# Nanobody mutations at the surface of GrdX

The target is the bacterial protein GrdX: MDFIIITNNNKVYNFYKETNDVFYFQKKDFLDLLEIVKEEIYKGHKLLSDPIMYNLENSENPYKSIAVSKDTFIDDGVQKKLIDGVISIAKKIPNRKNFSEFSENTLEEFRFIDLNLLTDGTKSFSY

The starting binder is a nanobody (VHH): EVQLLESGGGEVQPGGSLRLSCAASGFTISTYNMSWYRQAPGKQREWVSTIIRDGRTSYAESVKGRFTISRDNAKNTLYLQMSSLRAEDTAVYYCAKQEEGMGAVIDDEDYFSYWGQGTLVTVKP

Co-folded model of the target and the binder:
């Protein structure tokens, strides 16, 4: 299954740029990326992994990567409810740390963690 | 040799419309990801819109719903249709060609190696 990656992580861009369509946004935060994902979901694209759910509640990591299907599908409303709920929760979380609050070593670790979460969540679709 | 030539800029009233063109030579635009950027006086260049090889489009939040990126492969030309123009849209507009790869670098200009000279859009107060 072909998929599109929406990310603010240049390590993800560099890893996937030869094999997938990657929309890399250097200056967008997590909420900005979720709004982009919402647009794709409302057009009929499907979330292909669930890294959003696991990262939302506990992650200080400012890097986020999200995979959606390249093709559109008939939507039974589950995907729309999911993304709307995630965005609603994200808007209620106060004062997330931004990139400037972390050392470069920590940011590099965060970029690697985000890449690993994405590669693990999409392994079944890469082959 | 790669060349990008923007045109279609000018003065317009608030709420007006303009269509910018970017004539490309030295490569086939349908085989690369192409972007529009803009630079207002005294500010850093900012991303406006991208069209990738498969035709998917993306827009900066400030222009979404008002601007449309498109291309005409037969004319090897990239377009930006601008409507509902505002004073904050005043800028020099540039088209840019992504260096390589299947991915799209949306807003990191360090990944673009070829830029046009720009066309000025002025929205009157």
């Amino acid at each position: 299954m072909d998929f599109i990656i929406i990310t603010n992580n240049n390590k993800v861009y560099n890893f996937y740029k030869e094999t997938n369509d990657v929309f890399y946004f250097q200056k967008k935060d997590f909420l900005d990326l979720l709004e982009i994902v919402k647009e794709e979901i409302y057009k009929g694209h499907k979330l292909l992994s669930d890294p959003i759910m696991y990262n939302l509640e506990n992650s200080e990591n400012p890097y986020k990567s999200i995979a959606v299907s390249k093709d559109t599908f008939i939507d039974d409303g589950v995907q729309k409810k999911l993304i709307d709920g995630v965005i609603s929760i994200a808007k209620k979380i106060p004062n997330r740390k931004n990139f400037s609050e972390f050392s470069e070593n920590t940011l590099e670790e965060f970029r690697f963690i985000d890449l690993n979460l994405l590669t693990d969540g999409t392994k079944s679709f890469s082959y | 040799e790669v060349q990008l030539l923007e045109s279609g800029g000018g003065e317009v009233q608030p709420g007006g419309s303009l269509r910018l063109s970017c004539a490309a030579s030295g490569f086939t635009i349908s085989t690369y990801n192409m972007s529009w950027y803009r630079q207002a006086p005294g500010k850093q260049r900012e991303w406006v819109s991208t069209i990738i090889r498969d035709g998917r489009t993306s827009y900066a939040e400030s222009v979404k719903g008002r601007f449309t990126i498109s291309r005409d492969n037969a004319k090897n030309t990239l377009y930006l249709q601008m409507s509902s123009l505002r004073a904050e849209d005043t800028a020099v507009y540039y088209c840019a060609k992504q260096e390589e790869g299947m991915g799209a670098v949306i807003d990191d200009e360090d990944y673009f190696s070829y830029w046009g000279q720009g066309t000025l859009v002025t929205v009157k107060p």

The site on GrdX includes a strand from Val22 to Phe25, the loops on either side, and helical residues such as Tyr13, Asn14, Lys17 and Ile36. Numbering is sequential along each chain and follows no antibody scheme.

All structures and outcomes here are computed predictions, not measurements. Each mutant is compared with the parent sequence, the best design up to that point.

## 1. Met102Arg

Met102Arg, in the binder's CDR3 loop, has a positive predicted effect and enters the parent sequence. The starting design has no reliable pose, whereas the mutant sets Arg102 lightly against target Tyr13 and Lys17 through Asp21. A positive charge plausibly suits this stretch, where Glu18 and Asp21 are acidic.

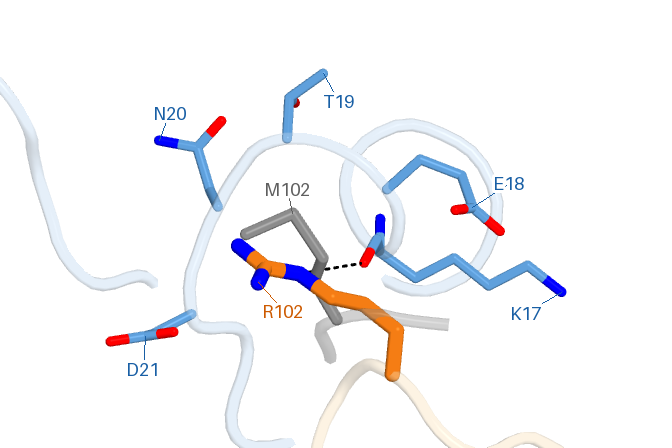
Met102Arg, with the old side chain in gray, the new one in orange and target Lys17 through Asp21 in blue. Only one of the repeated predictions is pictured each time, with dashes for its possible hydrogen bonds; a bond that most other predictions lack is treated as absent in the text.

## 2. Glu100Asp

For Glu100Asp in CDR3, the predicted effect is strongly negative. Glu100 has no stable partner on the target, yet shortening it leaves the binder's placement uncertain. The contacts do not explain this.

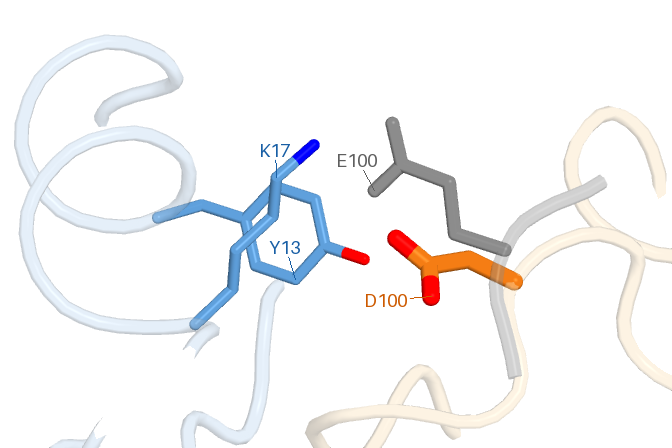
Glu100Asp with target Tyr13 and Lys17.

## 3. Val105Ala + Asp110Arg

Together, Val105Ala + Asp110Arg have a large positive predicted effect, and both CDR3 mutations are carried forward. Alanine rests on target Tyr13 and Tyr24, as valine does. Arg110 grazes target Asn10, Tyr24 and Gln26, where aspartate has no lasting contact.

Elsewhere, binder Gly103 gains a backbone hydrogen bond with target Lys17, and binder Tyr111 settles against target Asn14. The loop may be seating more closely, but neither mutation can be credited alone.

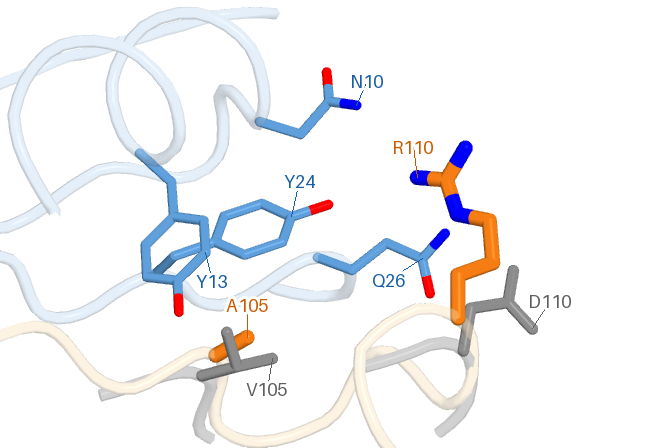
Val105Ala + Asp110Arg with target Asn10, Tyr13, Tyr24 and Gln26.

## 4. Asp108Arg + Arg110Leu

The CDR3 pair Asp108Arg + Arg110Leu is sharply negative in the prediction. In the parent sequence, Asp108 lies against target Tyr24 and Gln26 and hydrogen-bonds to both, while Arg110 is peripheral. The mutant cannot be placed reliably. Replacing a short hydrogen-bond acceptor with a long cation at 108 is the likelier cause, though the pair leaves this open.

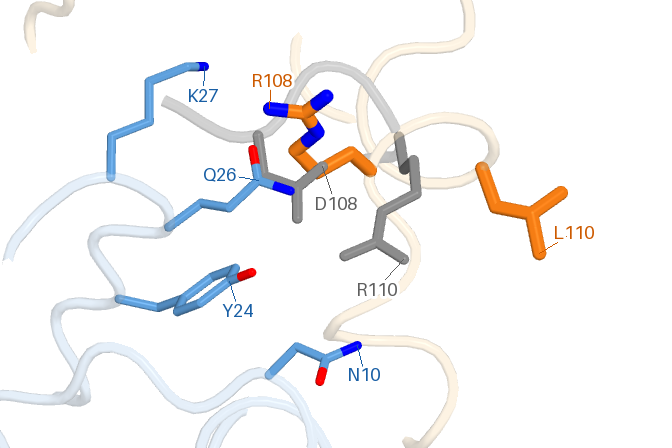
Asp108Arg + Arg110Leu laid onto the parent's pose, with target Asn10, Tyr24, Gln26 and Lys27.

## 5. Ile106Asp

A large negative predicted effect follows from Ile106Asp in CDR3. Isoleucine pairs its backbone with target Tyr24 and leans on target Phe25; with aspartate, no dependable pose emerges. A carboxylate is probably costly to remove from water beside that aromatic ring.

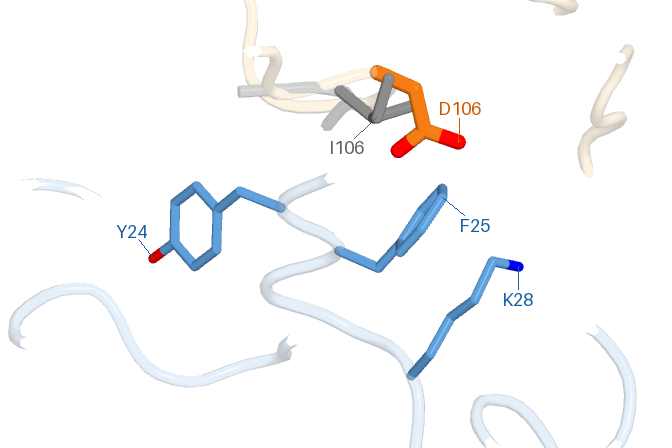
Ile106Asp with target Tyr24, Phe25 and Lys28.

## 6. Arg56Leu + Asp107Thr

Arg56Leu + Asp107Thr has a strongly negative predicted effect. Arg56, in CDR2, lies on target Phe23, near the like charge of target Lys43. Asp107, in CDR3, fits against target Phe25, Gln26 and Lys27 and hydrogen-bonds to the backbone of the latter two. Although leucine should remove the repulsion, the mutant's pose is uncertain, and either mutation could be responsible.

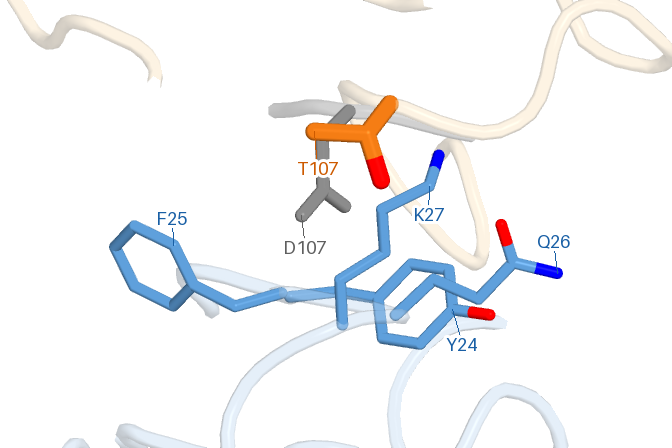
Asp107Thr laid onto the parent's pose, with target Tyr24 through Lys27.

## 7. Asp107Gln

With Asp107Gln, the predicted effect is heavily negative, and the binder has no well-defined placement. Aspartate's short, charged side chain seems well matched to the backbone of target Gln26 and Lys27. Glutamine, longer and neutral, probably cannot reproduce those hydrogen bonds.

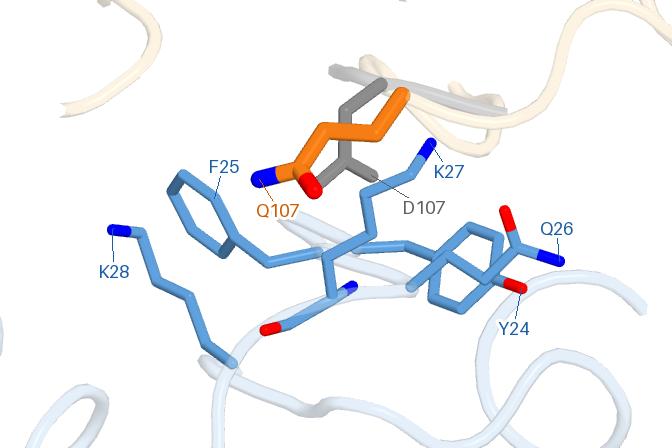
Asp107Gln laid onto the parent's pose, with target Tyr24 through Lys28.

## 8. Gly101Ser

The prediction for Gly101Ser in CDR3 is strongly negative. Glycine only brushes target Lys17, so contacts do little to explain why the mutant lacks a reliable pose. The loop may need a backbone shape that glycine adopts more easily.

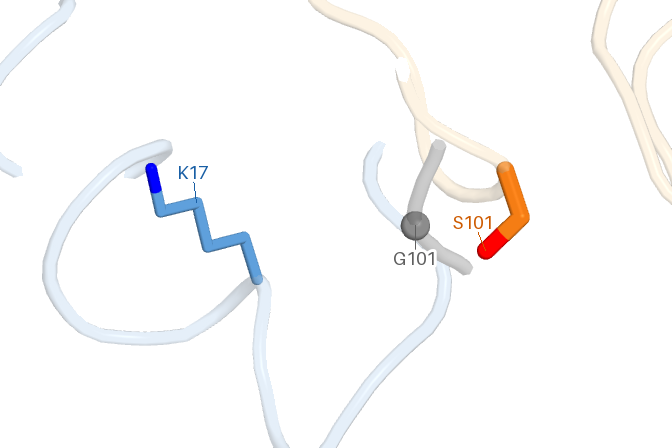
Gly101Ser with target Lys17.

## 9. Gln98Glu

Gln98Glu, near the base of CDR3, has a large negative predicted effect. Glutamate hydrogen-bonds to target Tyr13, which glutamine hardly reaches, but binder Gly103 loses its backbone bond with target Lys17. The new bond or the added charge may draw the loop out of position, so a local gain need not help the whole interface.

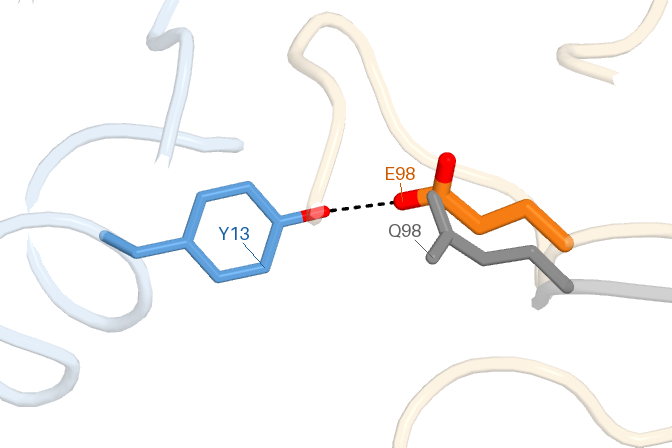
Gln98Glu with target Tyr13.

## 10. Asp108Ser

The predicted effect of Asp108Ser is steeply negative. Serine still touches target Tyr24 and bonds to target Gln26, but gives up the hydrogen bond to the former and the packing on the latter.

Other binder residues suffer too: Ala105 leaves target Tyr24, the Asp107 backbone loses its bond to target Lys27, and Tyr111 loses its bond to target Asn14. Asp108 therefore appears to organize much of the loop.

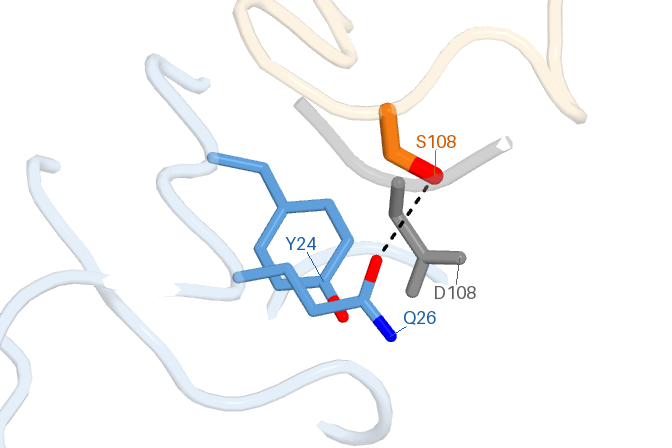
Asp108Ser with target Tyr24 and Gln26.

## 11. Gly103His

Gly103His in CDR3 brings a strongly negative predicted effect. Glycine bonds backbone to backbone with target Lys17, whereas the histidine mutant finds no convincing pose. Such a close approach may leave no room for a ring.

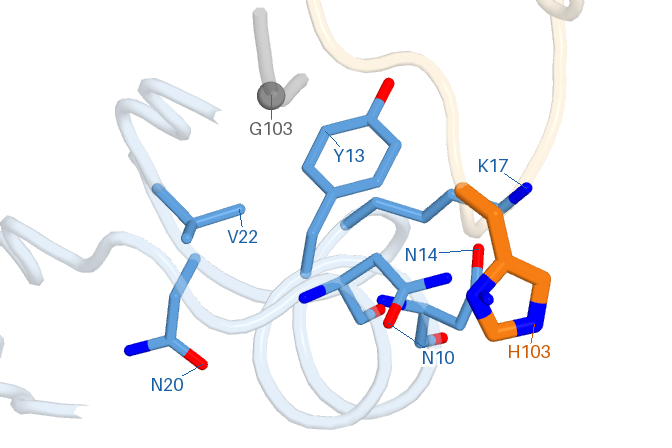
Gly103His laid onto the parent's pose, with target residues including Tyr13, Lys17 and Val22.

## 12. Arg102Gln

For Arg102Gln, the predicted effect is large and negative. In the current parent sequence, Arg102 forms salt bridges with target Asp2 and Asp21, despite the nearby positive charge of target Lys70. It also bonds to the target backbone at Lys17 and Thr19 and lies along Thr19 and Asn20. Neutral glutamine cannot form salt bridges, which likely explains the mutant's uncertain placement.

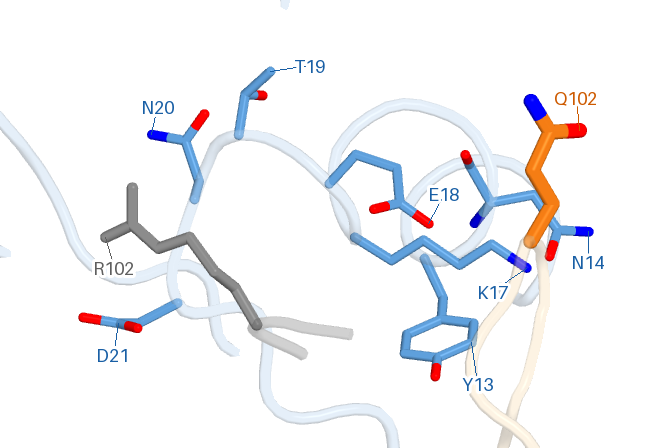
Arg102Gln laid onto the parent's pose, with target residues including Lys17 through Asp21.

## 13. Ser58Phe

Ser58Phe, in CDR2, has a positive predicted effect and joins the parent sequence. Serine merely skims target Phe25, while phenylalanine packs against both that ring and target Ile36. The gain probably comes from covering a hydrophobic patch for which serine is too small and polar.

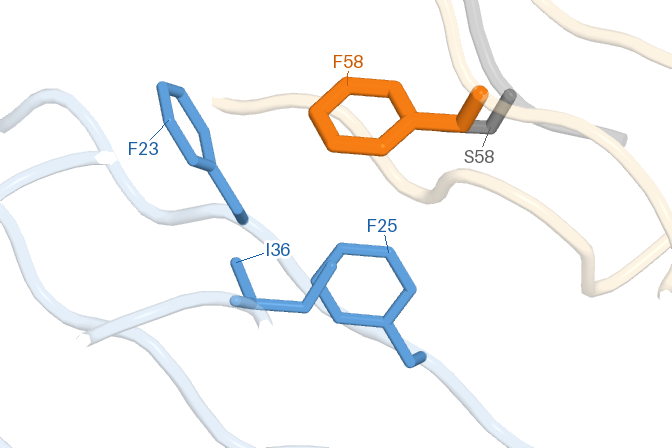
Ser58Phe with target Phe23, Phe25 and Ile36.

## 14. Gly103Val

A strongly negative effect is predicted for Gly103Val. Valine adds packing against target Tyr13, Lys17 and Val22, but glycine's backbone bond to Lys17 disappears. Binder Arg102 also loses its backbone bond to that lysine and its salt bridge with target Asp2. As with histidine, added bulk seems to obstruct the close approach of the backbones.

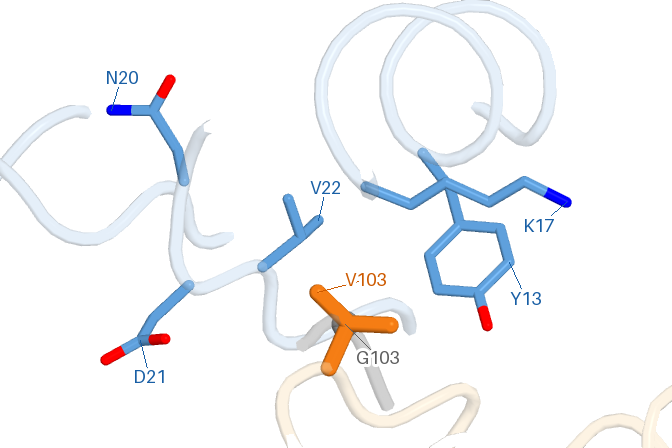
Gly103Val with target Tyr13, Lys17, Asn20, Asp21 and Val22.

## 15. Arg110Glu

Arg110Glu is roughly neutral in the prediction, so the parent sequence keeps arginine. Its glancing contacts with target Asn10, Tyr24 and Gln26 vanish with glutamate. Tolerance of a charge reversal suggests that they contribute little.

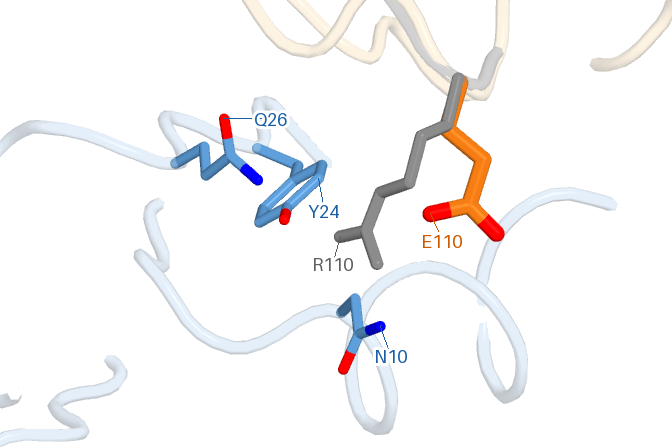
Arg110Glu with target Asn10, Tyr24 and Gln26.

## 16. Arg110Tyr

The predicted effect of Arg110Tyr is negligible, and arginine stays. Tyrosine makes no persistent target contact in place of arginine's light touch, consistent with a position at the edge of the interface.

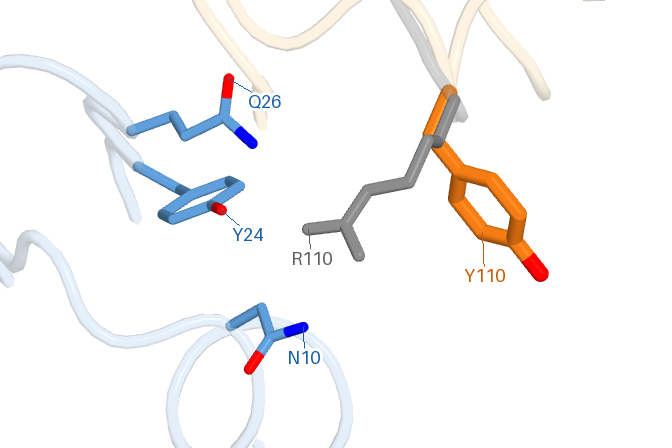
Arg110Tyr with target Asn10, Tyr24 and Gln26.

## The best design and what GrdX wants

The best design carries Ser58Phe + Met102Arg + Val105Ala + Asp110Arg, with a large positive predicted effect relative to the start.

Its sequence is: EVQLLESGGGEVQPGGSLRLSCAASGFTISTYNMSWYRQAPGKQREWVSTIIRDGRTFYAESVKGRFTISRDNAKNTLYLQMSSLRAEDTAVYYCAKQEEGRGAAIDDERYFSYWGQGTLVTVKP

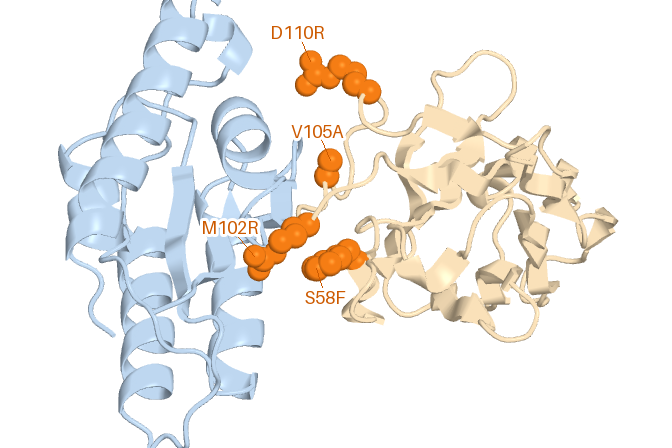
The final complex, with GrdX in pale blue, the binder in pale orange and side chains that differ from the start as orange spheres.

The predictions favor a CDR3 that pairs with the target's backbone: binder Arg102 and Gly103 with target Lys17, binder Ala104 with target Val22 and Tyr24, and binder Ile106 with target Tyr24.

Along this loop, they favor arginine at 102 for target Asp2 and Asp21, hydrophobic isoleucine at 106 for target Phe25, and aspartates at 107 and 108 for hydrogen bonds around target Tyr24, Gln26 and Lys27. Binder Ala105 and Tyr111 cover target Tyr13 and Tyr24, though neither is tested alone. Position 110 accepts arginine, glutamate or tyrosine.

In CDR2, the predictions favor an aromatic residue at 58, against target Phe25 and Ile36. Nearby, binder Ile52 and Arg56 rest on target Phe23, and Arg56 forms a salt bridge with target Glu40.

They argue against adding side chains at binder Gly101 or Gly103, placing an acid at 98 or 106, shortening Glu100, or neutralizing 102, 107 or 108. Extra contacts are not favored when they come at the expense of the backbone pairing.